Reading the side chains of a minibinder against a DUF1917 protein

The target is a DUF1917 domain-containing protein from Chloroflexota.

Target sequence: MSDDHKPQPPNLDLIQMVQNARMLHDNDAIPSKVSSVYWIECKRQGDDPAPTARSGEFRVTTRVQDVDALWARIKAATESGELGYKAKVSTRPAADKQHPDARLICIRTYDADDSADLARIEAKLRDLGIDGELPYIRDSK

Starting binder sequence: GFDIEKLLEEGNFEELEEVGREIAEKYSPKIKEIWLDAVDAFRYLFETKQATPKLIKKYANYLDYLIEEAKNQ

The two are predicted to dock like this:
Amino acid sequence: MSDDHKPQPPNLDLIQMVQNARMLHDNDAIPSKVSSVYWIECKRQGDDPAPTARSGEFRVTTRVQDVDALWARIKAATESGELGYKAKVSTRPAADKQHPDARLICIRTYDADDSADLARIEAKLRDLGIDGELPYIRDSK
Amino acid sequence: GFDIEKLLEEGNFEELEEVGREIAEKYSPKIKEIWLDAVDAFRYLFETKQATPKLIKKYANYLDYLIEEAKNQ
């Protein structure tokens, strides 16, 4: 009776409602003023191509005093499709406490092997005022 | 294998994310973003104290479904 153990597709309405509520919450959230959640996320709006298995992210370290203005610019660029498919910003420092004012912004990209697209996204991040190190982390090897 | 409901109840998001990455690597890369999005949404419920037993069970069933779907690719 092996087929009797196959799970049925769940009803997704409740799960989708939660996803929508989270996005509504995050849409108005200010990273320096939110304490209830660790990550605030935004997503590209409109035509949203899926990332490949080779997706990855740029990581931007900033300070809590700078994070709100920088996040607003990154959020707008992400939503308009000028960056990747989504981004997130931390509302608290890393747990090690060595850098209590540090905040992290992660900018997802579609495919780490698409060097032209990575260059495009990096150039846009520089236009938004990111001048320092901009490490890139691949999801997979 | 995995006790997904227990991980959700405990709020063990690091392990939940690792499970999704392992399943995607072993079986089907397509489920990685779906899985991680679901964990991120559940984290929102957990951190805002809205993770009721009903929602925990719904998310556990969904994540279990994703594992079986990945194995059938």

All structures and outcomes here are model predictions, and none comes from an experiment.

Does K32R+L45Y do anything to binding at all? Yes, it is predicted to weaken it greatly. In the starting binder, Lys32 forms a salt bridge with target Asp139, and Leu45 rests on target Val18. Bulkier side chains may fit poorly, but the design cannot be placed reliably, and neither edit can be singled out.

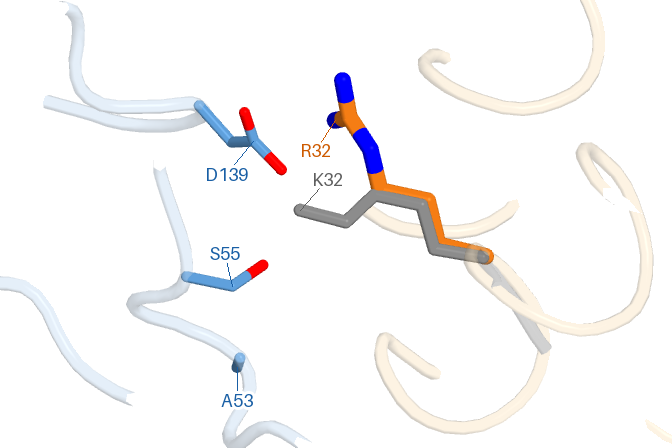
K32R overlaid on the earlier pose, with the old side chain gray, the new one orange, and target Ala53, Ser55 and Asp139 blue. Here and below, any dashes link polar atoms that lie close in one sampled model; only those that persist from model to model count as bonds in the text.

I need a binder at least as good as the running best. Does E47Y clear that bar? No, it is predicted to fall far short. Binder Glu47 lies against target Val37 and hydrogen-bonds to the backbone of target Tyr38. Tyrosine probably cannot reproduce that bond, though its placement is uncertain.

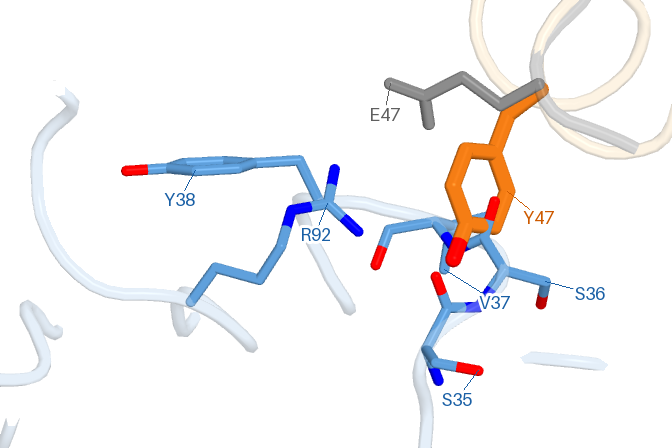
E47Y overlaid on the earlier pose, near target Val37, Tyr38 and Arg92.

Should E47R+K58Y be considered a gain-of-binding design? No, the model predicts a large loss. The edits replace both the hydrogen-bonding glutamate and binder Lys58, which touches target Leu14. Either loss could matter, and no dependable structure shows the new contacts.

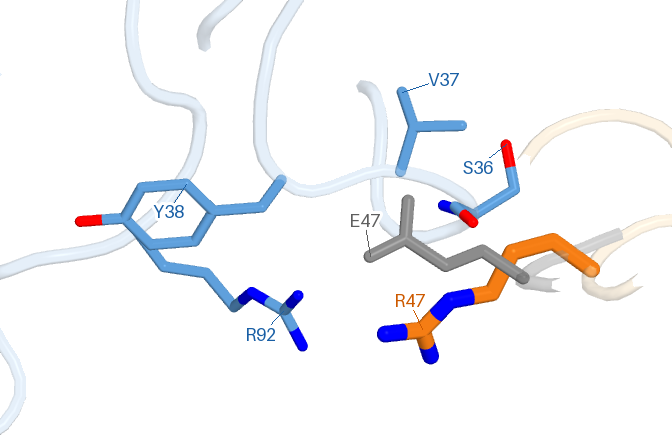
E47R beside target Val37, Tyr38 and Arg92.

Would you expect D40A to loosen this binder's hold on the target? No, the predicted hold is far tighter. Asp40, on binder helix 3, sits close to the like charge of target Glu41, whereas alanine only grazes target Arg22. The gain likely comes from relieving repulsion. This design becomes the running best.

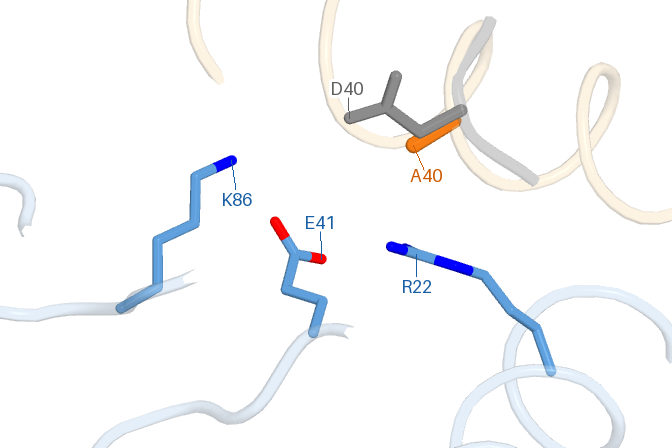
D40A among target Arg22, Glu41 and Lys86.

Does A40R+E68S reduce binding to the target? Yes, predicted binding drops sharply. A long, charged side chain replaces the binder's small Ala40, and serine replaces Glu68, which touches target Pro7. Without a trustworthy model of the complex, the cause stays open.

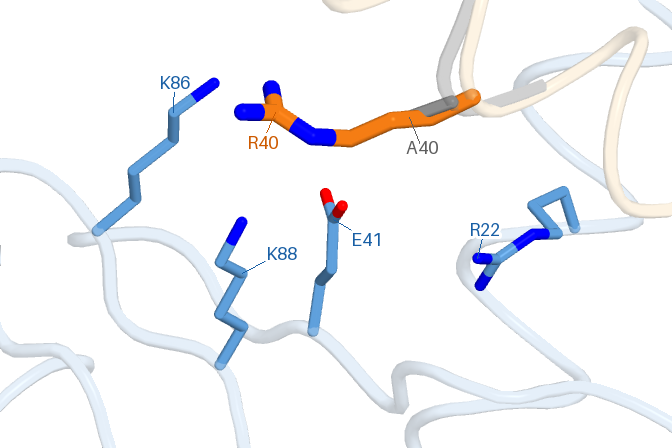
A40R among target Arg22, Glu41, Lys86 and Lys88.

Does D37E+Y44E affect binding at all? Yes, it is predicted to weaken it severely. Binder Asp37 forms salt bridges with target Lys43 and Lys86, while binder Tyr44 nestles against target Ala21, Arg22 and His25. Trading that ring for a charge is a plausible cause, but the new arrangement is unresolved, and the longer acid at 37 may contribute.

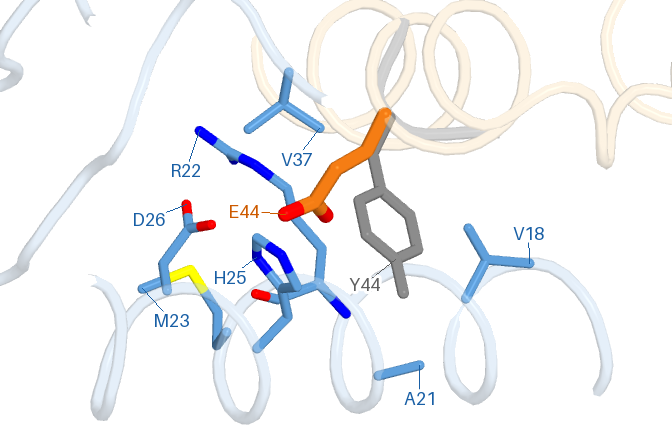
Y44E overlaid on the earlier pose, near target Ala21, Arg22 and His25.

Is Y62F+Y65I at least as good as the running best? No, it falls far short in the prediction. On binder helix 4, Tyr62 covers target Pro10, Leu12 and Ile15, and Tyr65 lies along target Pro7 through Pro10. Branched isoleucine may substitute poorly for a flat ring against prolines, though no reliable pose confirms this.

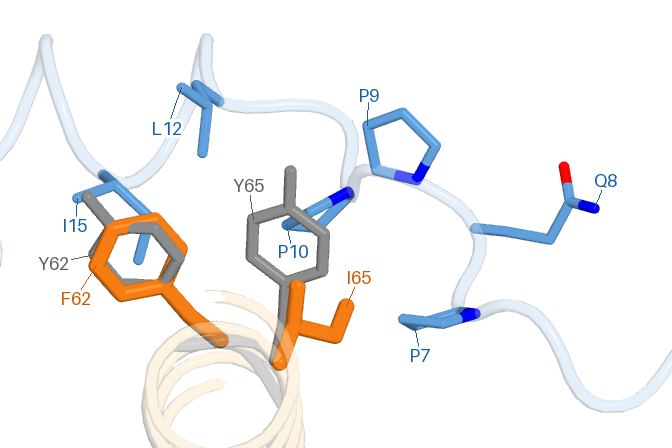
Y62F+Y65I overlaid on the earlier pose, near target Pro7 through Pro10, Leu12 and Ile15.

With Ala40 now in the binder, should E47Y count as a gain of binding? No, the computed loss is again large. Tyrosine still touches target Val37 but lacks the hydrogen bond to the backbone of target Tyr38, suggesting that packing alone is insufficient here. Binder Tyr65 and Glu68 also lose contact with target Gln8 and Pro7, respectively.

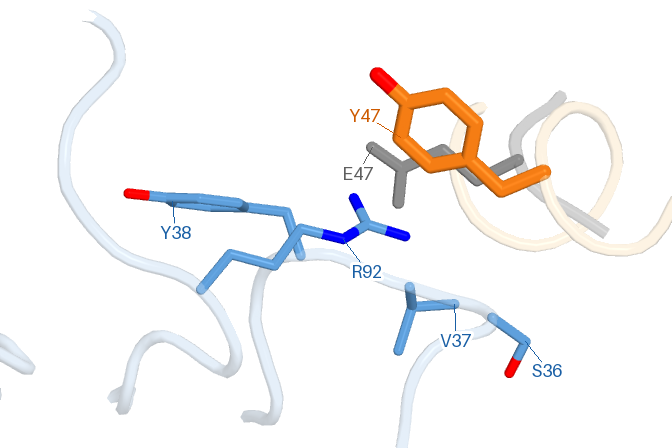
E47Y beside target Ser36, Val37, Tyr38 and Arg92.

Would you expect E5K+A41D to loosen the hold? No, it is predicted to tighten it. Binder Ala41 simply rests against target Gln19. Aspartate keeps that contact, adds a hydrogen bond to it and forms a salt bridge with target Arg22. Binder position 5 has no steady contact before or after, so Asp41 is the likelier contributor, although it is not tested alone. Both edits carry forward.

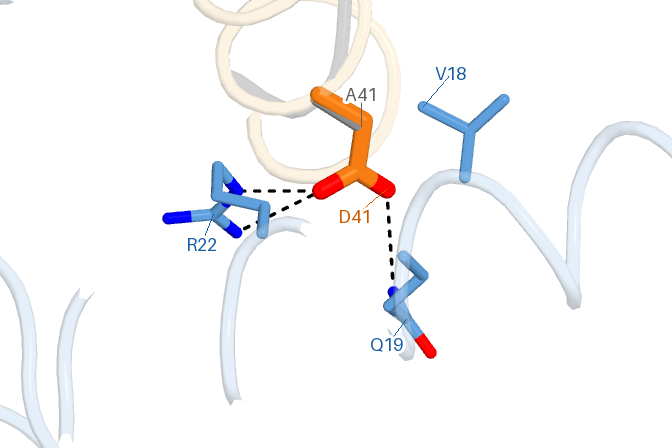
A41D beside target Val18, Gln19 and Arg22.

Does A40R+D41T reduce binding? Yes, modelled binding falls steeply. Binder Arg40 gains a salt bridge with target Glu41 but approaches the positive target residues Lys86 and Lys88. Binder Thr41 touches target Val18 and Gln19 and offers target Arg22 a hydrogen bond in place of a salt bridge. Repulsion and the lost charge pair may outweigh the new contacts.

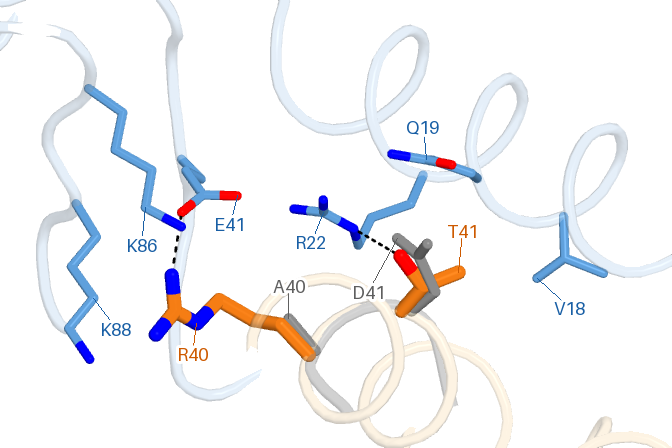
A40R+D41T among target Gln19, Arg22, Glu41, Lys86 and Lys88.

Does E47N do anything to binding? Yes, it weakens predicted binding. Asparagine stays against target Val37 but, perhaps because it is shorter, misses the backbone of target Tyr38. As with tyrosine, the missing hydrogen bond is the likely cost.

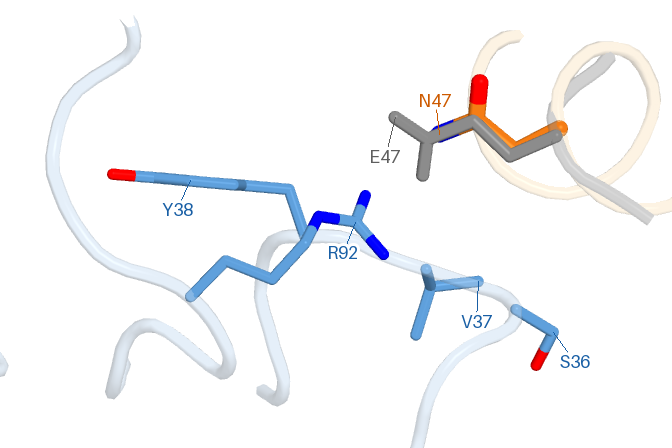
E47N beside target Val37, Tyr38 and Arg92.

Does R43I+Y62F clear the bar set by the running best? Yes, it roughly matches it in the prediction. Binder Arg43 only brushes target Tyr38 and Trp39, and isoleucine makes no steady contact. Binder Phe62 loses target Pro10 but keeps Leu12 and Ile15. The hydroxyl thus seems dispensable, which casts suspicion on Y65I in the earlier pair. The running best is unchanged.

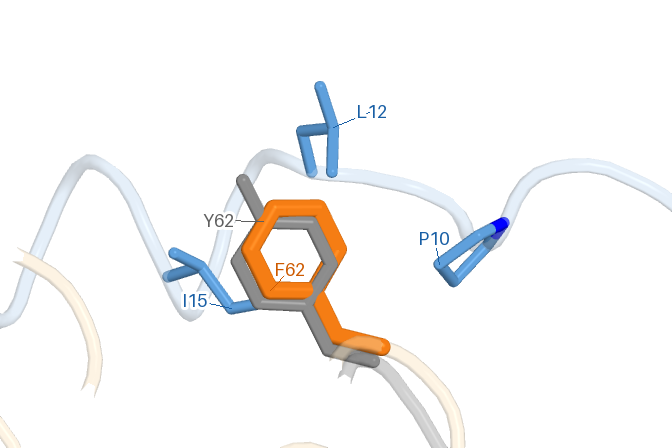
Y62F beside target Pro10, Leu12 and Ile15.

Should D41W+Y62W be considered a gain-of-binding design? No, it is expected to lose binding heavily. Tryptophan at binder position 41 cannot keep the salt bridge to target Arg22, and either large ring might crowd the target helix. The model gives no firm placement to check this against.

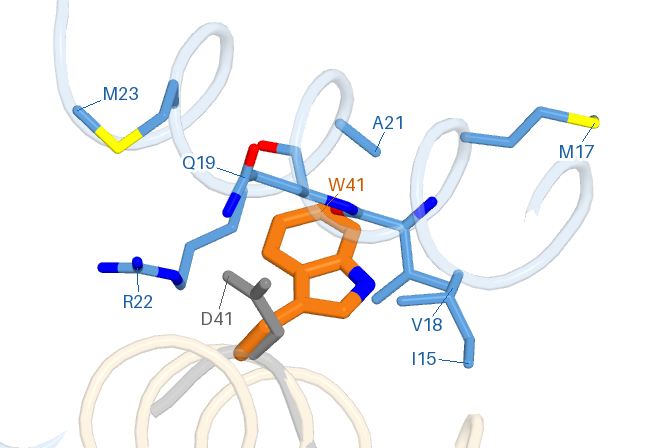
D41W overlaid on the earlier pose, near target Val18, Gln19 and Arg22.

Would you expect A40E+Y44F to loosen the hold? No, the predicted hold is about the same. Binder Phe44 keeps tyrosine's contacts with target Ala21, Arg22 and His25. Binder Glu40 only skims target Arg22 and Trp39, without aspartate's close approach to target Glu41, so where the charge lands seems to matter. Neither edit is kept.

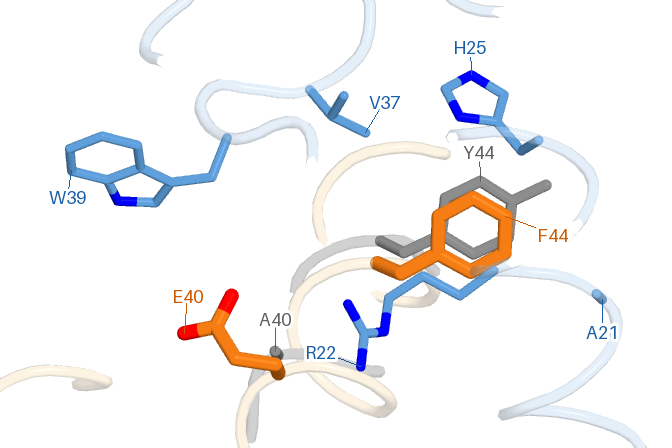
A40E+Y44F among target Ala21, Arg22, His25 and Trp39.

Does Y44L+E47G reduce binding? Yes, the predicted reduction is large. The binder gives up both its ring against target Ala21, Arg22 and His25 and the side chain that reaches target Tyr38. Glycine may also destabilize the helix, but the modelled complex is too uncertain to separate these effects.

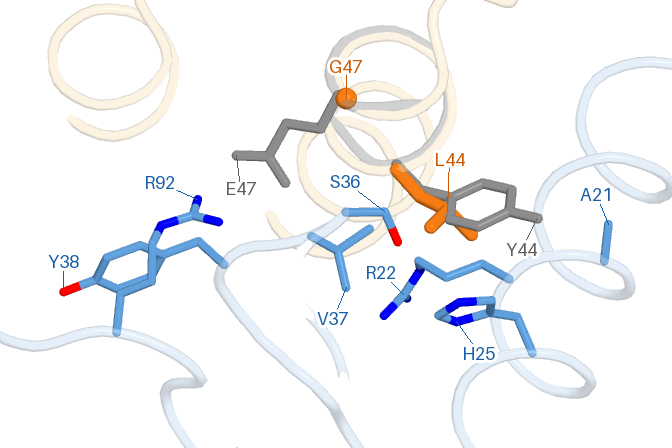
Y44L+E47G overlaid on the earlier pose, near target Arg22, His25, Val37 and Tyr38.

Does P29V change binding at all? Not really, it is predicted to be neutral. Binder Pro29 touches target Ala53, and valine also reaches target Thr52. That extra contact apparently adds little, and the running best keeps proline.

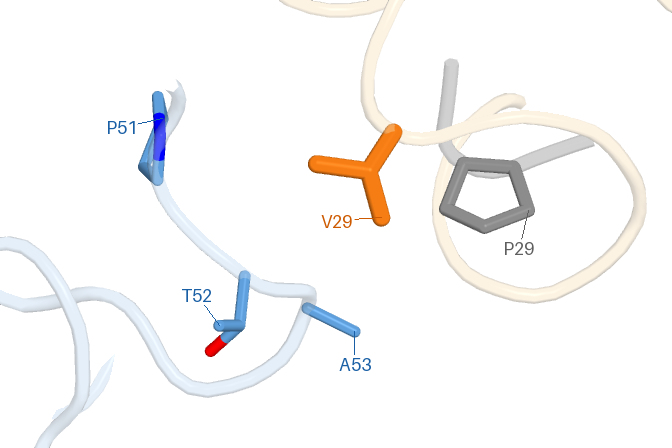
P29V beside target Pro51, Thr52 and Ala53.

I need to match the running best or beat it. Does E33D+D41E manage that? No, its computed binding falls far short. Shortening binder Glu33 preserves contacts with target Pro51 and Tyr85 but loses the salt bridge to target Lys86. Lengthening binder Asp41 leaves it touching target Gln19 and Arg22 without the hydrogen bond or salt bridge. Both edits conserve charge, so reach probably matters at one or both sites.

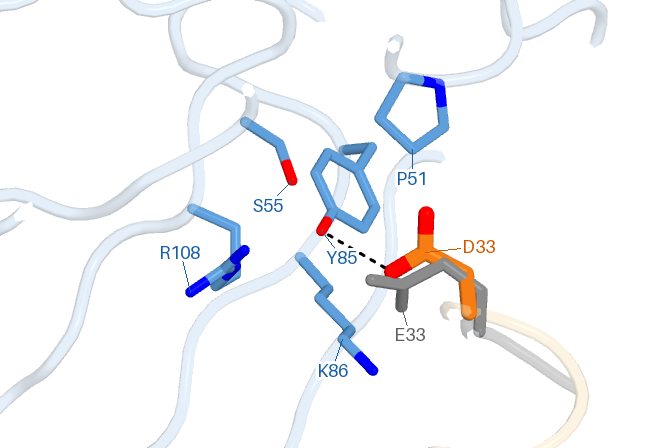
E33D among target Pro51, Tyr85 and Lys86.

Should A24G+K58A be considered a gain-of-binding design? Yes, it gains predicted binding. Position 24, on binder helix 2, has no steady target contact either way. Binder Lys58 hydrogen-bonds to the backbone of target Asn11 and lies against target Leu14 and Ile15, while alanine scarcely reaches Leu14. These local changes do not explain the gain. Helix 4 may settle differently: binder Asn61 and Asp64 pick up target Gln8 and Pro7, while binder Tyr62 and Tyr65 shed some packing. Both edits are kept, with neither credited alone.

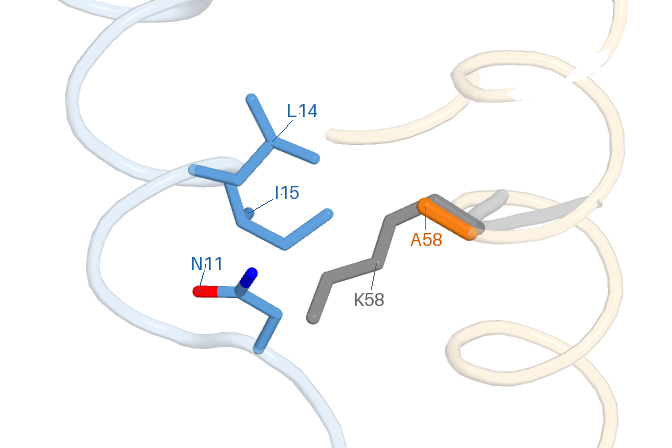
K58A beside target Asn11, Leu14 and Ile15.

The best design overall carries E5K+A24G+D40A+A41D+K58A. It has a confidently modelled interface and is predicted to bind far better than the start.

Its sequence: GFDIKKLLEEGNFEELEEVGREIGEKYSPKIKEIWLDAVADFRYLFETKQATPKLIKAYANYLDYLIEEAKNQ

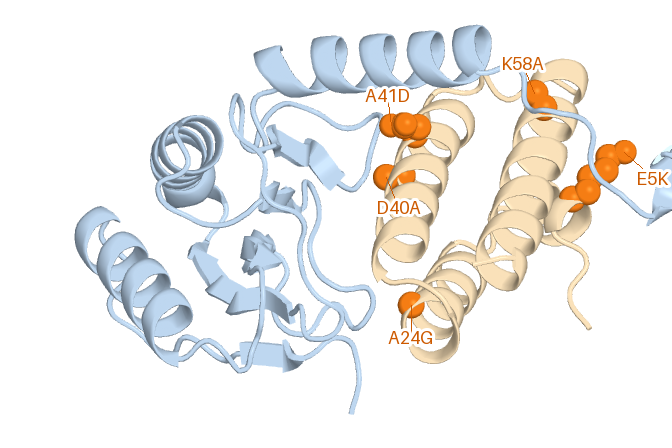
The whole final complex, with the target pale blue, the binder pale orange and side chains that differ from the start as orange spheres.

For this target, the predictions favor precisely placed acids on binder helix 3: Glu33 facing target Tyr85 and Lys86, Asp37 facing target Lys43 and Lys86, Asp41 facing target Arg22, and Glu47 reaching the backbone of target Tyr38. They also favor aromatic rings at binder position 44, against target Ala21, Arg22 and His25, and at 62 and 65, along target Pro7, Pro10 and Ile15. Phenylalanine appears adequate at 44 and 62. Alanine suits binder position 40 and is accommodated at 58, while 29 and 43 tolerate the changes tried.

The predictions argue most directly against aspartate at binder position 40, beside target Glu41, and against giving up the hydrogen bond from binder Glu47. Paired edits, where blame is less certain, also disfavor arginine at 40, losing the rings at 44 or 65, tryptophan at 41 and 62, and changing the length of the salt-bridging acids.